Side-chain changes in a minibinder against a HEAT repeat protein

The target is a HEAT repeat domain-containing protein from Actinomycetes.

Target sequence: MSLTNAAGDRDSFAEALEATHRLNHALGPLRIDREGTKDRLRSALRQPEQEVQALLLLEILSTEATKALIDDLLGQALRVRYTLLIRNLLGRLAWSEAKEIVPPAVWRLLEIEDEADVYRRMAELLDHLGLHEALQELCARAGESLDEEVREVAEDFGEERLEAYRSGSC

Starting minibinder sequence: HVSIEDAYLIYRYNQYIDYVKKLYKEAMASAGKREARRLRSAPGADHAAVRALFRGVYQAIKDEYGGAIAWLRRQIQKLL

Backbone model:
């Protein structure tokens, strides 16, 4: 297959099409061996040299892999490098799936990492995903904290949410 | 010369940089709102301490987000 056009220049469209065919061919075995793929992705997410490639693969694999790796993904979402990328990955879940999987993982994370920035990052995620019952529960937990900065998260997300409802702005 | 695969990675790394910049602006705005709230509720005698606290908060945000952008730029450099 020629990857140059009639003038001999690099043909970016032909190259992109060929790269897509190679990728689809490589994805087949990964989709069949779901457990092996999950284990390899988990390992890759824990290695700095492979974590970006693992995140890129998660974007093109089914959401089953994303659900299976939820704890690792929430941990990586605390790093500002990956926060919005992972928030977008989780946004691919159907709302009913996100409702079942994300809040329990948030609670597991907060039992280990209970600092204010972790609370804030999780509140932002729950709000983005439309998981308002879980967000209310997070704010209730944060409001009882001895840490003023954690209580501030409860104020920020409780107040803004209530105002949006009363104004009808959604 | 860059392969199509490396060009895609460079594109994605640049997207990640844009995400970090967006999150940085949101973090700085949020910190500013938090400072304003603390100042409204604090006695005047405490205002200097509140401002000093938030100078540290702003610097930490700048350092963390700047570090993330620098790391992403280094990944791009490895592909060039």
């Amino acid at each position: 297959m020629s990857l140059t056009n009639a003038a001999g220049d690099r043909d970016s469209f032909a190259e992109a099409l060929e790269a897509t065919h190679r990728l689809n061919h490589a994805l087949g075995p990964l989709r069949i061996d779901r457990e092996g793929t999950k284990d390899r992705l988990r390992s890759a997410l824990r290695q700095p040299e492979q974590e970006v490639q693992a995140l890129l693969l998660l974007e093109i694999l089914s959401t089953e892999a994303t659900k299976a790796l939820i704890d690792d993904l929430l941990g990586q979402a605390l790093r500002v490098r990956y926060t919005l990328l992972i928030r977008n990955l989780l946004g691919r879940l159907a709302w009913s799936e996100a409702k079942e999987i994300v809040p329990p993982a948030v609670w597991r994370l907060l039992e280990i990492e209970d600092e204010a920035d972790v609370y804030r990052r999780m509140a932002e995620l729950l709000d983005h995903l439309g998981l308002h019952e879980a967000l209310q529960e997070l704010c209730a937990r944060a409001g009882e904290s001895l840490d003023e900065e954690v209580r501030e998260v409860a104020e920020d997300f409780g107040e803004e949410r209530l105002e949006a409802y009363r104004s009808g702005s959604c | 010369h860059v392969s199509i695969e490396d060009a895609y990675l460079i594109y994605r790394y640049n997207q990640y940089i844009d995400y970090v910049k967006k999150l940085y602006k949101e973090a700085m705005a949020s910190a500013g709102k938090r400072e304003a709230r603390r100042l409204r509720s604090a006695p005047g005698a405490d205002h200097a301490a509140v401002r000093a606290l938030f100078r540290g908060v702003y610097q930490a945000i700048k350092d963390e987000y700047g570090g993330a952008i620098a790391w992403l730029r280094r990944q791009i450099q490895k592909l060039l």

All structures and outcomes here are computed predictions, not laboratory measurements.

The first mutant changes binder Val57 to Lys, and its predicted affinity stands above that of the starting design. Val57, on the binder's second helix, has no lasting contact with the target. Lysine is longer and positively charged, and it reaches target Glu149 to form a salt bridge, which likely explains the gain. This mutant becomes the baseline, the design on which further changes are made and judged.

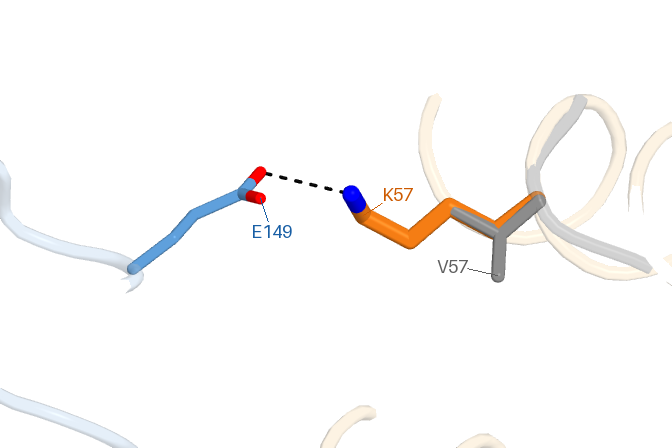
Binder Val57 to Lys beside target Glu149, with the old side chain in gray, the new one in orange and the target in blue. These views use one predicted model apiece and draw its polar contacts as dashes; the discussion ignores those that don't recur across predictions.

With binder Arg38 to Ser and Tyr65 to Ile together, the predicted affinity falls. Arg38, on the first helix, forms salt bridges with target Glu148 and Glu152, and the short, neutral serine keeps neither. On the second helix, Tyr65 rests against target Val80, which isoleucine only grazes. Either loss could be responsible, and the baseline keeps both original residues.

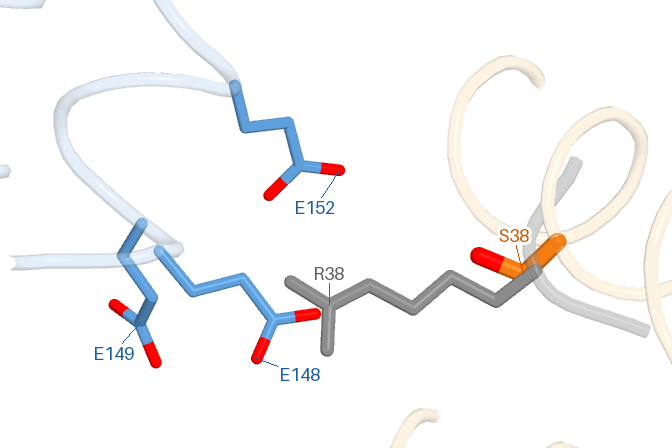
Binder Arg38 to Ser, with target Glu148, Glu149 and Glu152.

Per the model, binder Tyr13 to Leu probably does little to alter affinity. This first-helix position leans on target Val52 with either side chain. The contact seems to need only a nonpolar surface, which leucine supplies without a ring or a hydroxyl. The baseline keeps Tyr13.

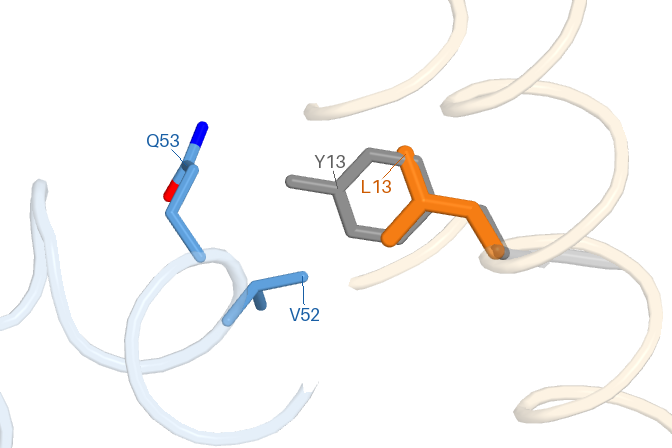
Binder Tyr13 to Leu, with target Val52 and Gln53.

After binder Ile4 to Lys and Arg38 to Met, both on the first helix, predicted binding is greatly reduced. Ile4 lies against target Glu15, and lysine preserves that contact while adding a salt bridge. Met38 is long but uncharged, and it gives up arginine's bridges to target Glu148 and Glu152 without finding another partner. That loss looks the likelier cause, though this mutant alone cannot separate the changes. Neither is kept.

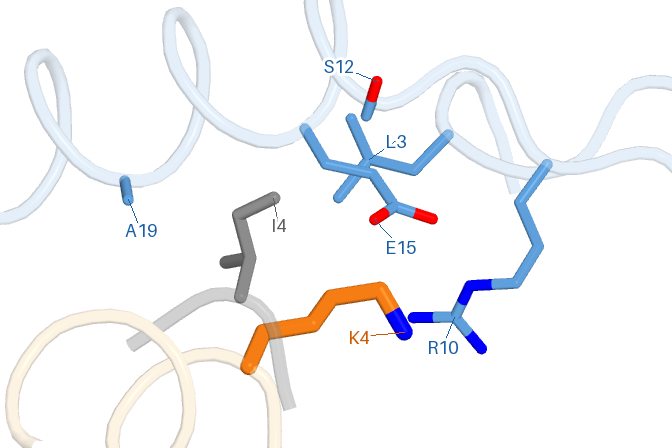
Binder Ile4 to Lys, with target Arg10, Ser12, Glu15 and Ala19 among the residues shown.

On its own, binder Ile4 to Lys moves predicted binding basically nowhere. This time the lysine has no steady hold on target Glu15, so isoleucine's contact there appears dispensable. The result points to Met38 as the main source of the previous drop, although the two changes could also interact. Ile4 stays.

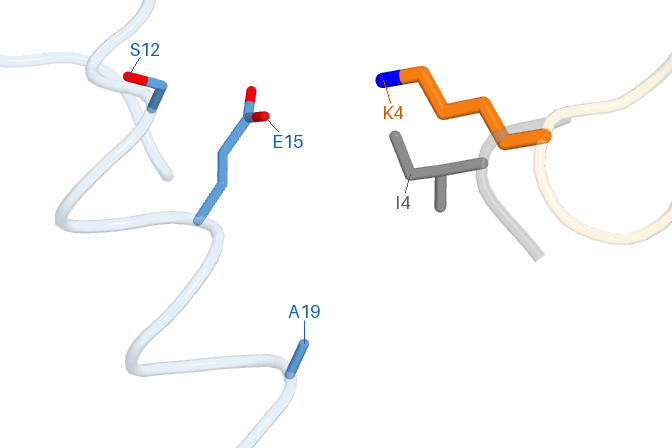
Binder Ile4 to Lys, with target Ser12, Glu15 and Ala19.

Once Ala68 is changed to Tyr, the binder is predicted to hold the target far more loosely. Ala68 sits on the second helix with its methyl group against target Arg81. With tyrosine there, the model cannot place the binder reliably, so there are no new contacts to interpret. A plausible inference is that the ring is too large for a spot where the proteins approach closely. The change is dropped.

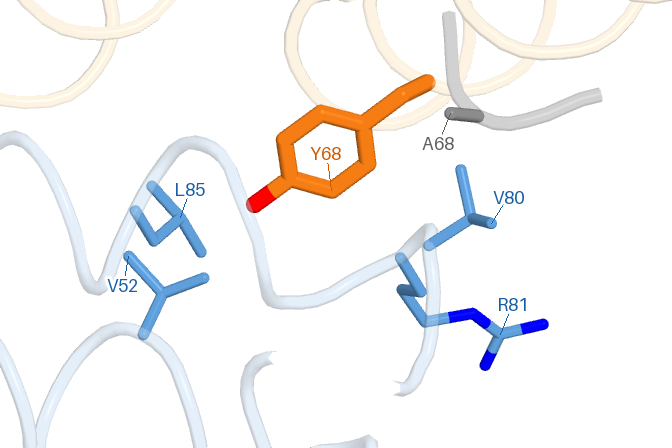
Binder Ala68 to Tyr, with target Val52, Val80, Arg81 and Leu85.

Computed affinity after binder Leu23 to Ile stands about level with that of the baseline. Leu23, on the first helix, nestles against target Thr83 and Leu84. Isoleucine retains both neighbors and also touches target Val80. The two side chains are alike in size and greasiness, and the added contact brings no evident benefit, so Leu23 remains.

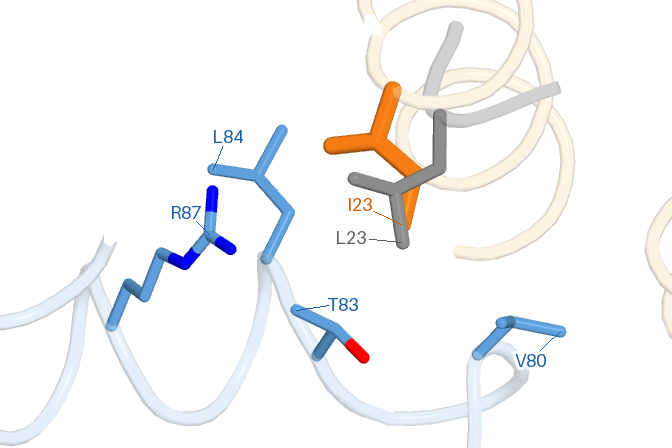
Binder Leu23 to Ile, with target Val80, Thr83, Leu84 and Arg87.

With Ser41 to Arg, the binder's predicted affinity rises. Serine at this first-helix position makes no persistent contact, whereas arginine reaches target Glu155 and forms a salt bridge. Nearby, binder Arg37 now settles against that same glutamate, and binder Arg38 against target Glu148. As at position 57, a long, positive side chain seems to put an idle position to work on the target's acidic patch. Arg41 joins Lys57 in the baseline.

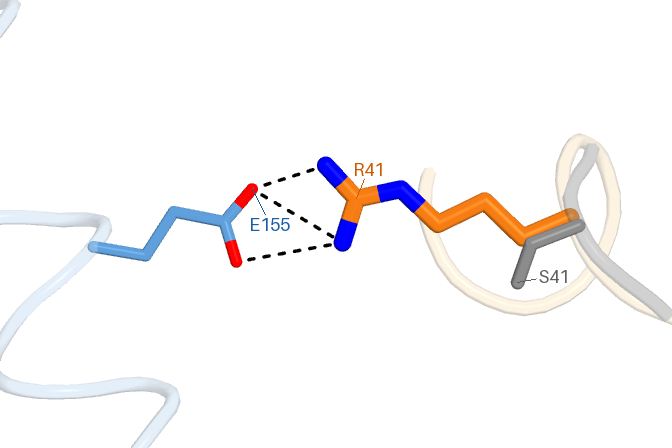
Binder Ser41 to Arg, with target Glu155.

According to the model, binder Arg34 to Asp sharply lowers affinity. Arg34, on the first helix, lies against target Glu152 and also target Arg120, despite sharing the latter's charge. Aspartate turns that like-charge pairing into a salt bridge, but brings its negative charge close to target Glu152 and Asp156. The snug contacts just gained by binder Arg37 and Arg38 also disappear. Repulsion from the acidic patch probably outweighs the new bridge, a reason to judge a charge by its whole neighborhood. Arg34 stays.

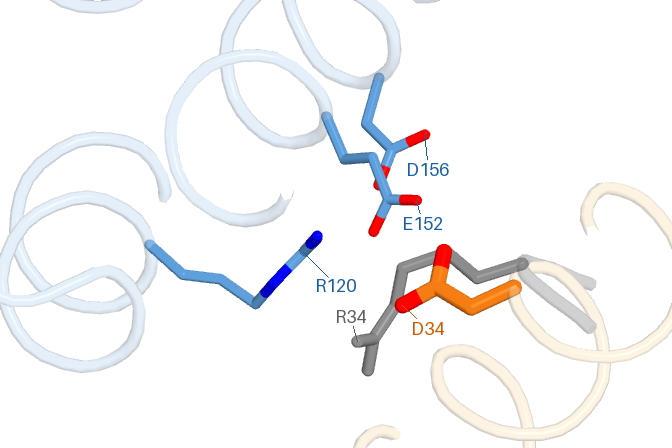
Binder Arg34 to Asp, with target Arg120, Glu152 and Asp156.

After binder Leu23 to Thr, modelled binding looks essentially unchanged. The smaller, more polar threonine still touches target Leu84 but lets go of Thr83. Other contacts shift too, with binder Lys22 meeting target Leu84 and binder Trp71 meeting target Val52, which may compensate. Taken with the isoleucine result, this suggests that position 23 tolerates modest changes. The baseline keeps leucine.

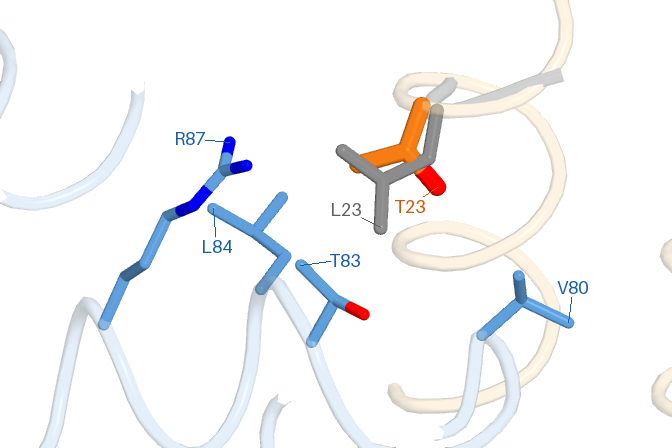
Binder Leu23 to Thr, with target Val80, Thr83, Leu84 and Arg87.

Binder Tyr13 to Leu, now made on the baseline carrying Arg41, pushes predicted binding neither up nor down to any real degree. Leucine again takes over tyrosine's contact with target Val52, supporting the idea that either nonpolar surface will do. The change is not carried forward.

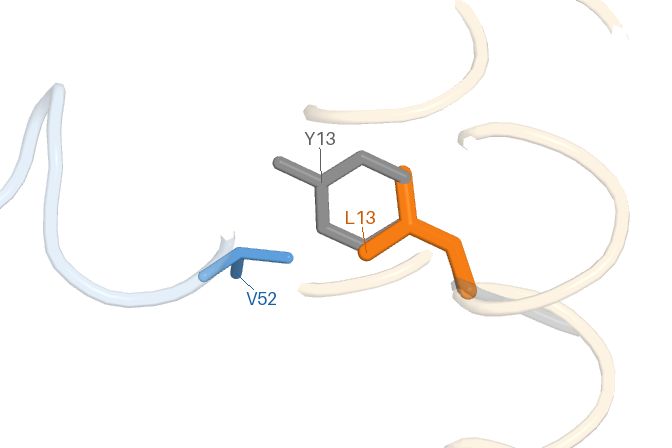
Binder Tyr13 to Leu, with target Val52.

Once His1 to Asp and Arg34 to Asp are both made, the binder is expected to bind much more loosely. His1, in the loop at the start of the chain, touches and hydrogen-bonds to target Arg10, and aspartate substitutes a salt bridge. Asp34 again pairs with target Arg120 while sitting near the like charges of Glu152 and Asp156. Asp34 alone produces a large drop on this same baseline, so it probably accounts for this one, and Asp1 does not rescue it. Both changes are discarded.

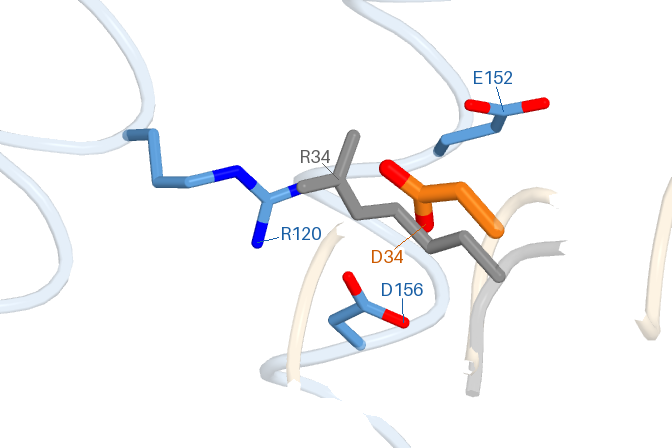
Binder Arg34 to Asp, shown beside target Arg120, Glu152 and Asp156.

Predicted affinity after binder Arg38 to His stands roughly level with the baseline's. The salt bridges to target Glu148 and Glu152 give way to a hydrogen bond with Glu152, and binder Arg34 picks up a salt bridge to that residue. Unlike serine and methionine, histidine keeps a polar link to the patch, which may be enough. Binder Arg41, absent from those earlier mutants, might also cushion the loss. Arg38 is retained.

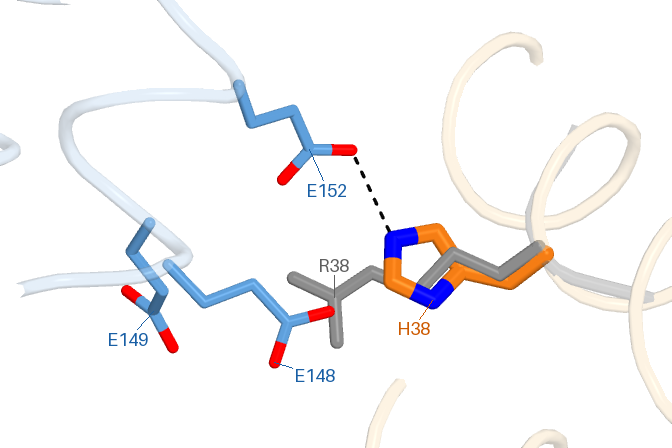
Binder Arg38 to His, with target Glu148, Glu149 and Glu152.

With Val2 to Trp and Tyr16 to Met, the binder's computed affinity rises. In the opening loop, Trp2 keeps valine's backbone hydrogen bond to target Arg10 and also lies against that residue, a pairing that suits a broad aromatic ring. On the first helix, Tyr16 touches target Leu85, while the flexible methionine reaches both Leu85 and Tyr82.

The surrounding contacts rearrange as well. Binder Tyr19 leaves target Leu85 for Thr83 and Arg87, hydrogen-bonding to the latter, while binder Val20 and Leu23 lose touch with target Arg81 and Leu84, respectively. Neither change is tested alone, so the credit belongs to the pair, and both enter the baseline.

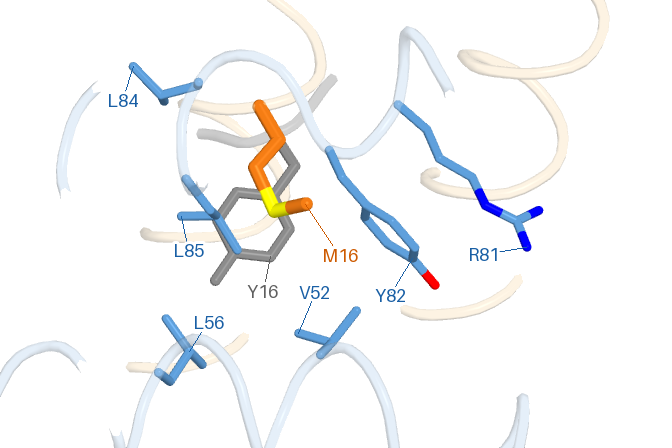
Binder Tyr16 to Met, with target Val52, Leu56, Arg81, Tyr82, Leu84 and Leu85.

Per the model, binder His1 to Ser with Phe54 to Met probably leaves affinity about where it is. Serine only brushes target Arg10, losing histidine's hydrogen bond, and position 54 on the second helix has no stable target contact with either residue. Binder Arg38 also parts from target Glu148. The contacts do not explain why these losses cost so little. Neither change is kept.

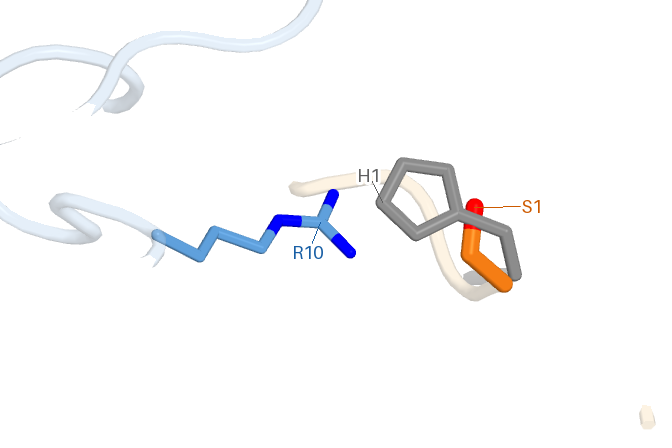
Binder His1 to Ser, with target Arg10.

The best design of the series carries Val2 to Trp, Tyr16 to Met, Ser41 to Arg and Val57 to Lys. It is predicted to bind far better than the starting design, and its interface is modelled with confidence.

Final sequence: HWSIEDAYLIYRYNQMIDYVKKLYKEAMASAGKREARRLRRAPGADHAAVRALFRGKYQAIKDEYGGAIAWLRRQIQKLL

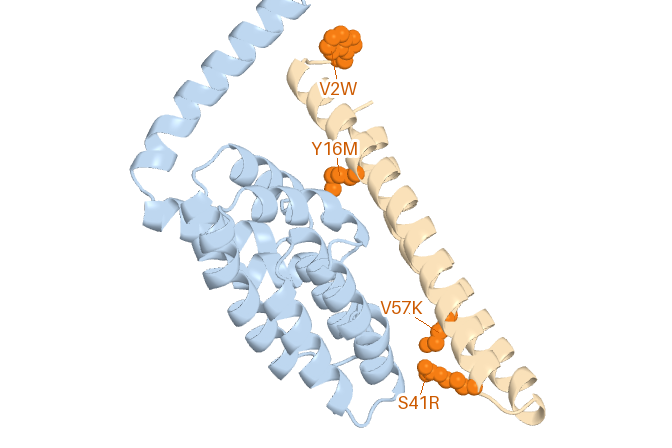
The whole final complex, with the target in pale blue, the binder in pale orange and the side chains that differ from the start as orange spheres.

The predictions most clearly favor long, positive side chains facing the target's acidic patch of Glu148, Glu149, Glu152, Glu155 and Asp156. The binder meets it with Arg34, Arg37, Arg38, Arg41 and Lys57, and the last two each improve predicted binding as single changes. Position 38 seems to need a polar side chain that reaches the patch, with histidine serving about as well as arginine when Arg41 is present.

Across target Val52 and the stretch from Val80 to Arg87, the favored design presents largely nonpolar and aromatic side chains: Tyr13, Met16, Tyr19, Leu23, Tyr65, Trp71, Leu72 and the small Ala68. Binder position 13 also accepts leucine, and position 23 isoleucine or threonine. Met16 is favored in combination with Trp2, which rests on target Arg10. Binder Glu5, Arg12 and Glu64 add salt bridges to target Arg22, Glu59 and Arg121, respectively, though no mutant tests their worth.

The predictions argue against a negative charge at binder position 34, even with target Arg120 close by, and against a bulky ring at position 68. Less directly, they also disfavor side chains at position 38 that lose contact with the acidic patch.